# Nanobody design against Nocardiaceae lysoplasmalogenase

Target lysoplasmalogenase: MRLTDASYTDAAYAAAAVATVVGAATHRSRLHAVAKPLLMPLLAVRSGAHRQPLLALGLGAATLGDIAMIDPDDDRRFTLGASSFAVMQGCWSILLYRNGSRPHSADVAPRVLGWAVGAVVATRCSPTVAPVSMAYGIALGTMSVLGADGDTRAVVGSTLFTVSDALVLARRVISDDRARTALEAVVLTTYIAAQYALVDSLTVSRRE

Starting nanobody, numbered sequentially rather than by an antibody scheme: EVQLVESGGGLVQAGGSLRLSCVASGITFPDSRMAWYRQPPGNERDWVATIDPDYIKYADSVKGRFTVSRDNAKNTLYLQMNSLEPEDTATYYCWDMYHEIWGQGTLVTVSS

Predicted structure:
Amino acid sequence: MRLTDASYTDAAYAAAAVATVVGAATHRSRLHAVAKPLLMPLLAVRSGAHRQPLLALGLGAATLGDIAMIDPDDDRRFTLGASSFAVMQGCWSILLYRNGSRPHSADVAPRVLGWAVGAVVATRCSPTVAPVSMAYGIALGTMSVLGADGDTRAVVGSTLFTVSDALVLARRVISDDRARTALEAVVLTTYIAAQYALVDSLTVSRRE
Amino acid sequence: EVQLVESGGGLVQAGGSLRLSCVASGITFPDSRMAWYRQPPGNERDWVATIDPDYIKYADSVKGRFTVSRDNAKNTLYLQMNSLEPEDTATYYCWDMYHEIWGQGTLVTVSS
Repeated sequence: MRLTDASYTDAAYAAAAVATVVGAATHRSRLHAVAKPLLMPLLAVRSGAHRQPLLALGLGAATLGDIAMIDPDDDRRFTLGASSFAVMQGCWSILLYRNGSRPHSADVAPRVLGWAVGAVVATRCSPTVAPVSMAYGIALGTMSVLGADGDTRAVVGSTLFTVSDALVLARRVISDDRARTALEAVVLTTYIAAQYALVDSLTVSRRE
Repeated sequence: EVQLVESGGGLVQAGGSLRLSCVASGITFPDSRMAWYRQPPGNERDWVATIDPDYIKYADSVKGRFTVSRDNAKNTLYLQMNSLEPEDTATYYCWDMYHEIWGQGTLVTVSS
């Protein structure tokens, strides 16, 4: 069987996903730190990203973002992670636009509201990361507007990504350790599912 | 060398129909994502339709009037254009998203 077979990469992605989430949930920091950086490279193999330079760039940026966000409570790592993911969001936005996604006012309005709410939360509750969070929110909002006009996978993936990122910010403003651990598990689970759906939608060839 | 050649353009009256073809040479069409674009006179290229093995998506301006299809045995992508309007006047291009190549284009003129 070939290493590029979708069945093998799906199994490896699921295993890395479980290790990432369980590692975070059970405070096994070495398990989490080893497994998390494997997620986006596995999607790169699954999608044949070497044939799509923009998809490869986005997955590379997401890998750097995943590495930075191993400790999301460190403001410097958060800033680096958000910047890396902003690059990825630009890549996903361009690919969605190439697929025929277009912005519609019905999709834009709630994303502007969501951005405004997030900006207030960041400036009031987490001011050191507020500038990068607000800038990233524009990149995420742009991708999410275009994802809303995409296929089912793009709609599901962009929605889950938005939920995941909203929970990242929510987690930063909560002090209860059990709630923070539960939120991190949900953030990771929704992120992992979001990227699987989005990358599947953005892949331009599915057969060998 | 991979090439895409569009054909089937011409002059048609409003309400009429045309069928455009895009023939690939130098490769076979894989099960990959292909698209139709159009460039109205004096304007930017605008997306018309995308075809993927799993789905087809149309621009709102052409939904219900245009149908995209492919025949992999003939290495040909089709665009059936019905109920044509003067606003559909443009040069139509096919695009192979996998190889990132464009065809030369075929002109469609819809007179009122």

All structures and outcomes here are computed predictions, not laboratory measurements.

## The CDR2 and CDR3 loops

The first mutant carries D52E and D54N in CDR2 and E100L in CDR3. Both original aspartates graze target R153, and the glutamate grazes target R98. The mutant scores far below the starting design, which stays the reference. It has no reliable predicted pose, but removing negative charge near arginines may be costly even where contact is light.

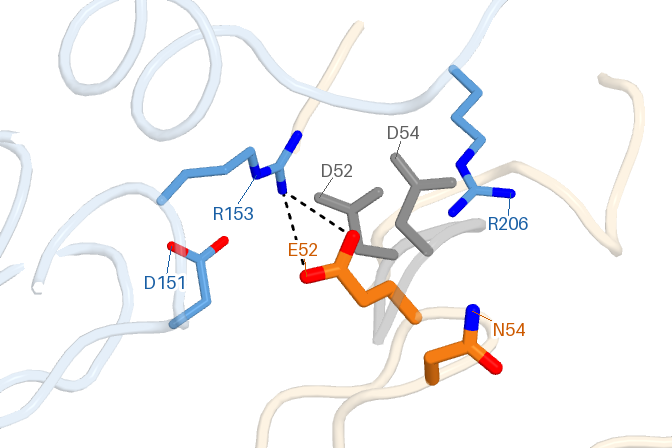
D52E and D54N near target D151, R153 and R206, with old side chains gray, new ones orange and target residues blue. These views use one predicted model apiece and draw its polar contacts as dashes; the description keeps to bonds found in a majority of the models.

Next come F29I in CDR1 and M97V and H99N in CDR3. Only the methionine has steady contacts, lying against target R98, N99 and V204. Computed binding drops sharply. Of those partners, the valine keeps only V204, and binder D52 ends up near the like-charged target D151. A short, branched side chain may span this site poorly, though the other mutations could contribute.

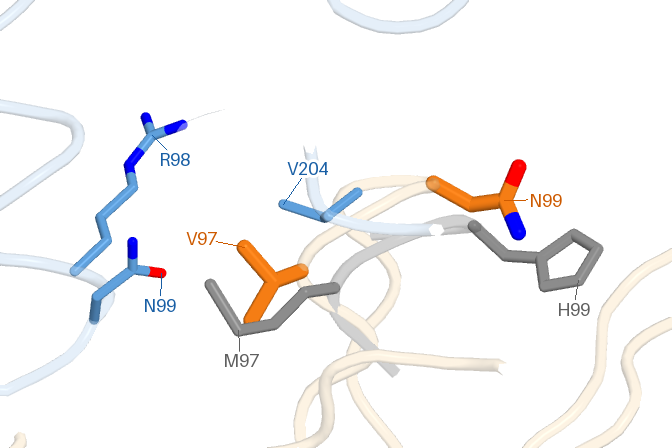
M97V and H99N with target R98, N99 and V204.

M34I, M97K and E100D change a CDR1 residue with no steady target contact, the same packing methionine, and the glutamate beside target R98. This mutant comes out far behind in the prediction and cannot be placed with confidence. One plausible cause is the lysine's positive charge next to target R98.

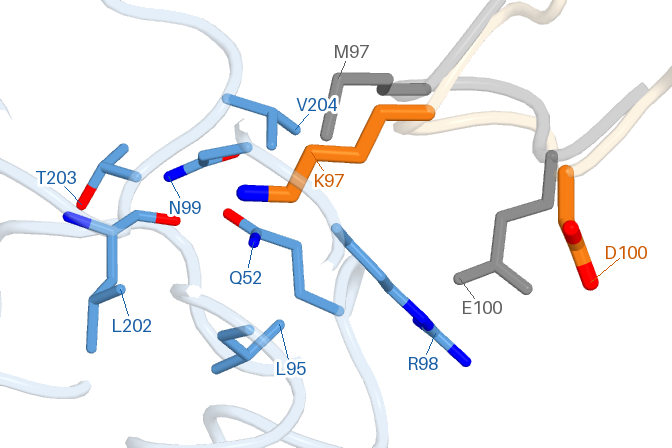
M97K and E100D laid onto the reference pose, near target Q52, R98, N99 and V204.

The pair M97N and H99N again replaces the methionine lying across target R98, N99 and V204, along with a histidine that has no regular partner. It scores below the reference. Binder N97 hydrogen-bonds to target N99 and touches V204, while binder D31 gains contacts with target S205. However, neither binder position 97 nor W95 now rests on target R98, which may outweigh those gains.

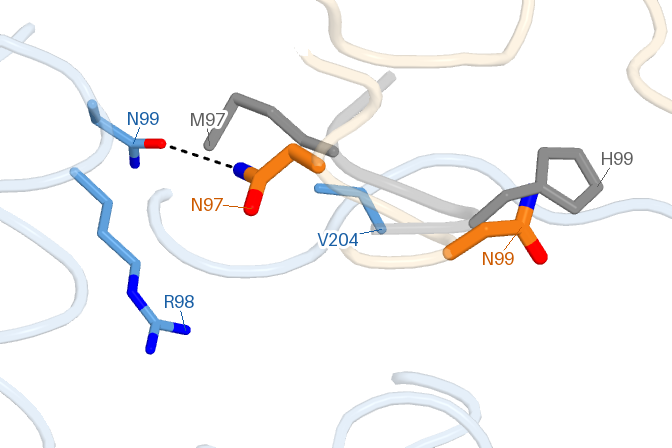
M97N and H99N beside target R98, N99 and V204.

Another mutant of the starting design combines M97N and H99N with E100D, shortening the glutamate that only brushes target R98. Computed binding goes up, and all three mutations enter the reference. Binder D100 forms a salt bridge with target R98 and sits against Q52. Binder N97 makes hydrogen bonds involving backbone with target Q52 and L202, and binder R33 gains a salt bridge to target D151. Only E100D separates this mutant from the previous one, so it makes the difference in this background, probably by placing the carboxylate better.

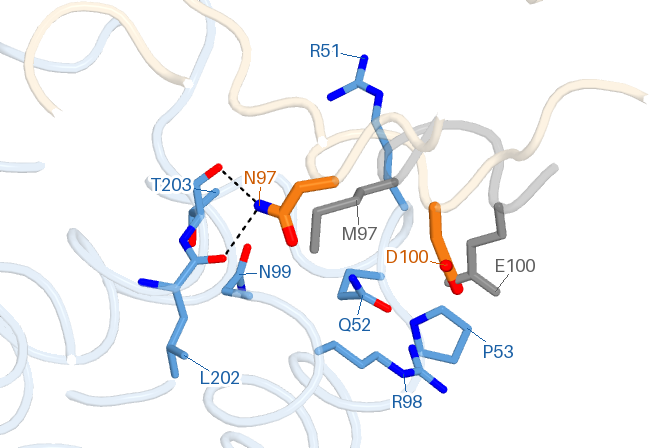
M97N and E100D among target Q52, R98, N99 and L202.

## CDR1 and the contacts around target R98

P30E and S32Y both fall in CDR1, where the proline has no steady partner and the serine skims target V204 and R206. The mutant comes out ahead in the prediction and becomes the reference. Neither new side chain holds a target contact, so direct contacts do not explain the gain. Binder N97 adds a hydrogen bond to target N99, which could reflect an indirect shift in the loops.

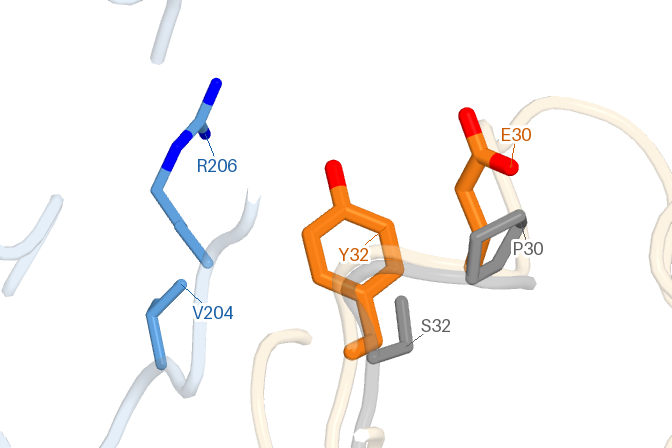
S32Y and P30E with target V204 and R206.

Y32S, N99H and D100E restore three starting residues. In the reference, binder Y32 has no steady contact, binder N99 hydrogen-bonds to target R51, and binder D100 pairs with target R98 while touching Q52 and P53. The result scores far lower. The glutamate makes no salt bridge, the histidine has no stable partner, and the serine only grazes target S205. Binder W95 and N97 also lose contacts. This supports the idea that length matters as well as charge at position 100.

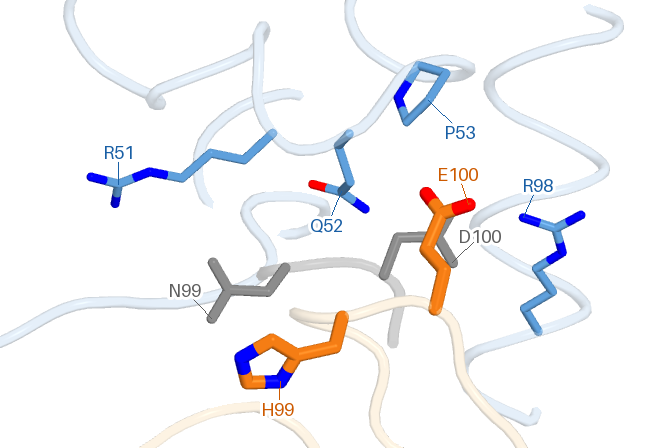
D100E and N99H near target R51, Q52, P53 and R98.

W95T and D100S alter two CDR3 partners of target R98: the tryptophan that lies against it and the aspartate that pairs with its charge. Computed binding falls steeply, and no dependable pose emerges. Small neutral side chains probably replace neither the broad ring nor the salt bridge.

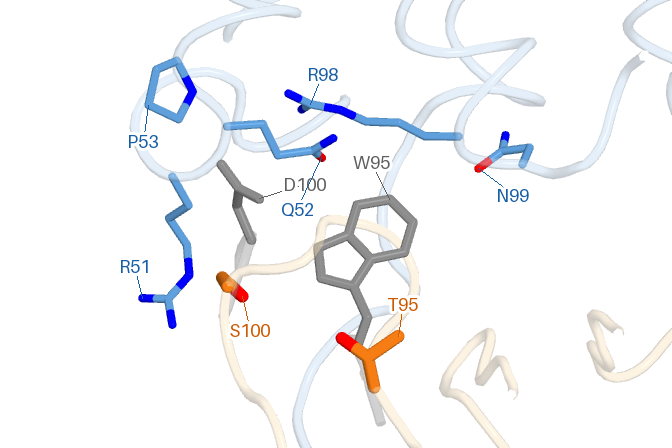
D100S and W95T with target Q52, P53, R98 and N99.

## Around target N99 and the D149–R153 segment

In CDR2, T50S and K57R are conservative mutations. The threonine hydrogen-bonds to the backbone of target N99, and the lysine touches target G100 and forms a salt bridge with D149. The mutant lands far behind the reference in the prediction. With no trustworthy pose, the cause is unclear. The hydroxyl and the positive charge both survive, so side-chain shape may matter at one or both sites.

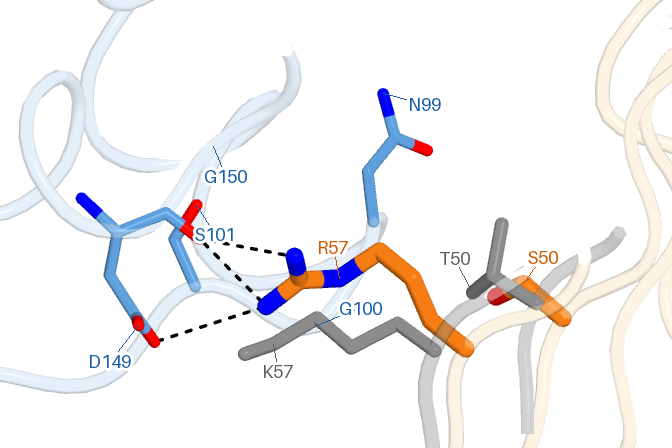
K57R and T50S beside target N99, G100 and D149.

Y32P, R33E and N97K span CDR1 and CDR3. The tyrosine has no steady partner, but binder R33 pairs with target D151, touches N99 and bonds to the S201 backbone, despite sitting near R153. Binder N97 hydrogen-bonds with target Q52, N99, L202 and T203. The mutant scores far below the reference, and its placement is uncertain. Each mutation could hurt: proline restricts the backbone, glutamate would face target D151, and lysine would approach target R98.

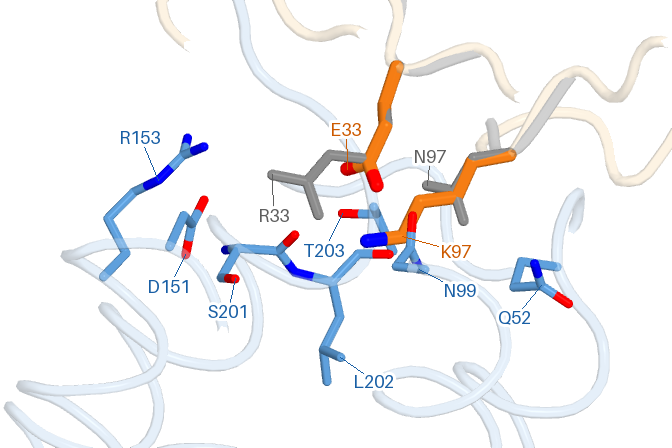
N97K and R33E laid onto the reference pose, near target Q52, N99, D151 and R153.

## CDR1 and CDR2 behind the contact surface

F29V, M34I and I56L exchange hydrophobic residues, none in steady contact with the target. This mutant scores above the reference and replaces it. The new side chains also stay off the target, but their neighbors gain contacts. Binder D31 and R33 form backbone-to-backbone hydrogen bonds with target R206 and V204, respectively, and binder Y32 settles against target S205. A salt bridge between binder D52 and target R153 is lost. Altered internal packing may align CDR1 better with the target's C-terminal stretch, though no single mutation can take the credit.

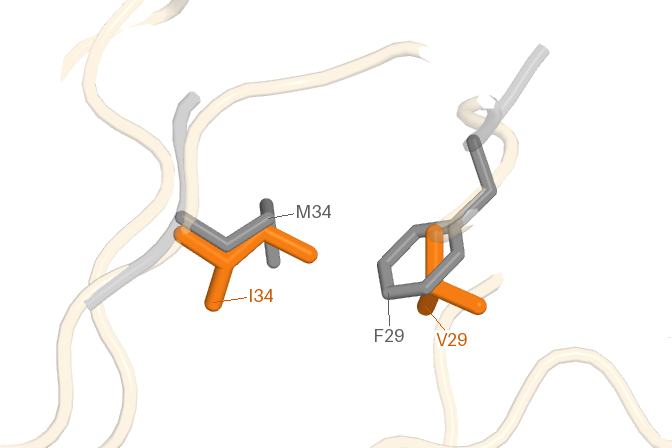
F29V and M34I, with no target residue close enough to draw.

## Aromatic contacts and their CDR3 neighbors

W95D and D100F swap the places of ring and acid. Binder W95 rests on target R98, while binder D100 bridges to that arginine and touches target Q52 and P53. Computed binding goes down by a wide margin. The new aspartate does pair with target R98, and the phenylalanine lies against it. Yet although hydrogen bonds appear elsewhere, binder R33 loses its salt bridge to target D151, and binder N97 its bond to target Q52. Similar chemistry in a different arrangement seems to disturb the wider interface.

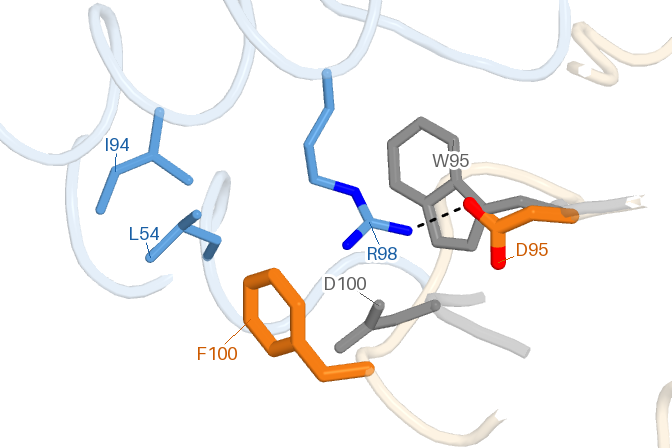
D100F and W95D near target L54, I94 and R98, with the old binder laid onto the new pose.

Y55H and N97H introduce two histidines. The CDR2 tyrosine covers target G150 and D151, and the asparagine hydrogen-bonds with target Q52, N99, L202 and V204. The prediction puts this mutant far behind. Binder H55 scarcely reaches target D151. Binder H97 keeps most of the hydrogen bonds, but it and binder R33 lose their bonds to target V204, and binder Y98 no longer rests there. Lost coverage at 55, extra bulk at 97, or both may be responsible.

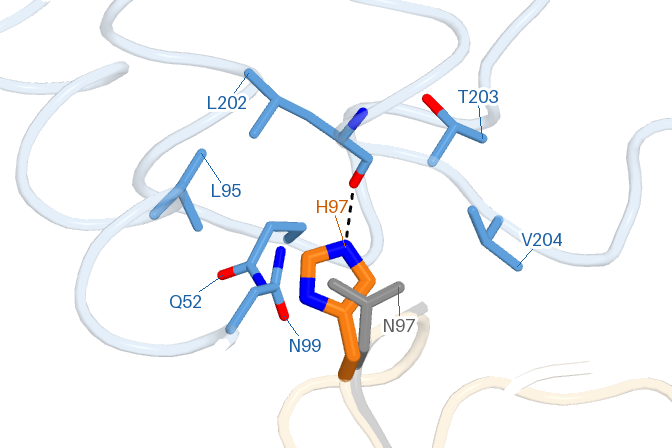
N97H among target Q52, N99, L202, T203 and V204.

Y98S and D100L remove a CDR3 ring lying against target R51, V204 and S205, along with the acid paired with target R98. The mutant scores far below the reference. Serine makes only glancing contacts, and leucine touches target P53 but cannot form a salt bridge. Binder N97 also loses its hold on target L202 and T203. The combined loss of packing and charge pairing is the likely cause.

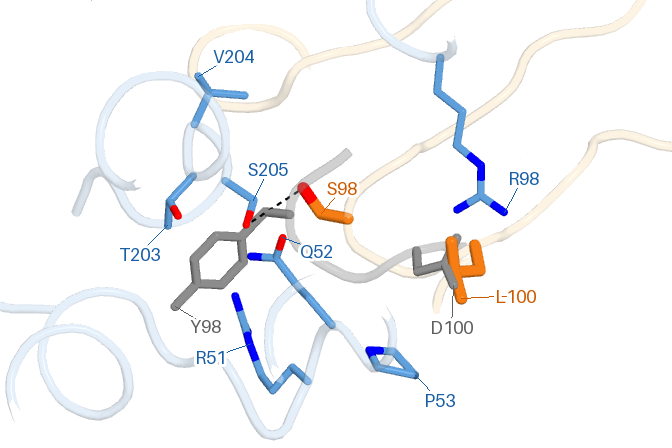
Y98S and D100L with target R51, P53, R98, V204 and S205.

Y32W, T50S and N97D affect all three loops. The tyrosine leans on target S205, the threonine bonds to the target N99 backbone, and the asparagine's partners include the backbone of target L202 and V204. Computed binding is much weaker, with no convincing pose. Aspartate lacks the amide that lets asparagine donate hydrogen bonds to backbone carbonyls, which is one possible reason. T50S also appears in an earlier low-scoring mutant, so it remains suspect.

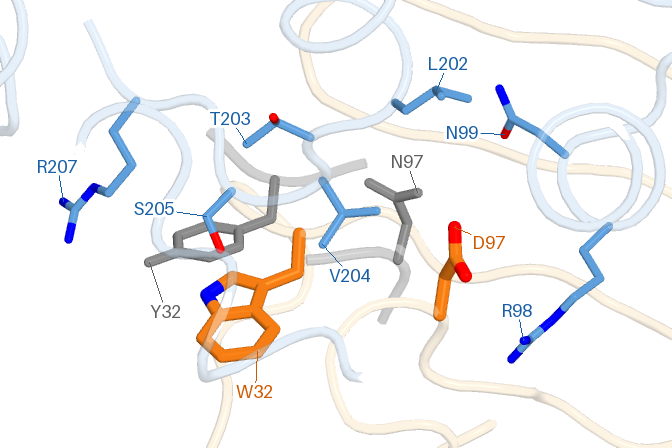
N97D and Y32W near target N99, L202, V204 and S205.

Y32T, Y55D and D100Y replace the ring on target S205, the ring on target G150 and D151, and the acid paired with target R98. This mutant comes out far behind in the prediction, and its pose is unresolved. Plausibly, the new aspartate is repelled by target D151, while the new tyrosine cannot replace the salt bridge.

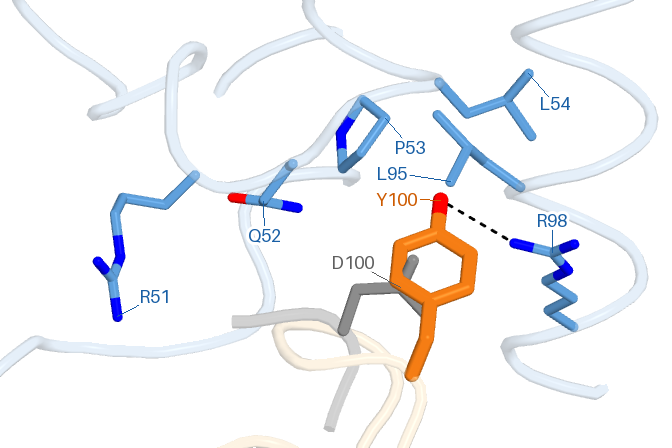
D100Y beside target R51, Q52, P53 and R98.

## The whole interface

The best design carries F29V, P30E, S32Y, M34I, I56L, M97N, H99N and E100D. It scores far above the start, and its interface is predicted with confidence.

Final nanobody: EVQLVESGGGLVQAGGSLRLSCVASGITVEDYRIAWYRQPPGNERDWVATIDPDYLKYADSVKGRFTVSRDNAKNTLYLQMNSLEPEDTATYYCWDNYNDIWGQGTLVTVSS

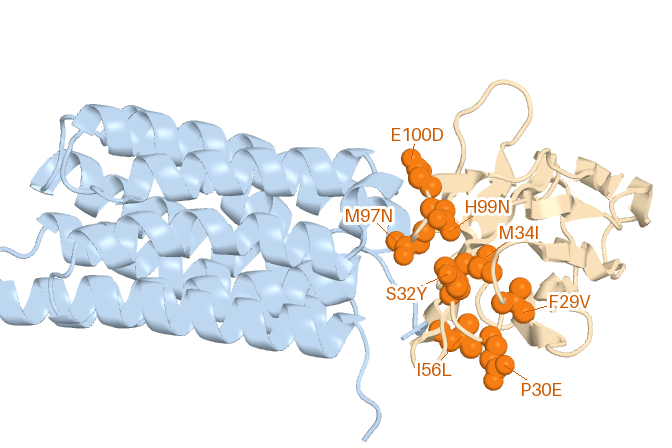
The final complex, with the target pale blue, the binder pale orange and side chains that differ from the start as orange spheres.

The predictions favor a binder that meets target R98 with a short acid at position 100 and aromatic rings at W95 and framework Y37. Alongside that aspartate, they favor asparagine at 97, which bonds to target N99 and the L202–V204 backbone. Tyrosines at binder 55 and 98 supply packing, positive R33 and K57 pair with target D151 and D149, and binder T50 offers a hydroxyl to the target N99 backbone. Behind the contact surface, hydrophobic V29, I34 and L56 in the binder are favored as a group, together with backbone pairing between CDR1 and target V204–R206.

The predictions disfavor mutants that lengthen or neutralize binder D100, put a charge or histidine at 97, reverse the charge at 33, shrink the rings at 55, 95 or 98, or combine T50S with K57R. Most of these preferences are inferred from combined mutations, and the clearest evidence for a single residue is for aspartate at binder position 100.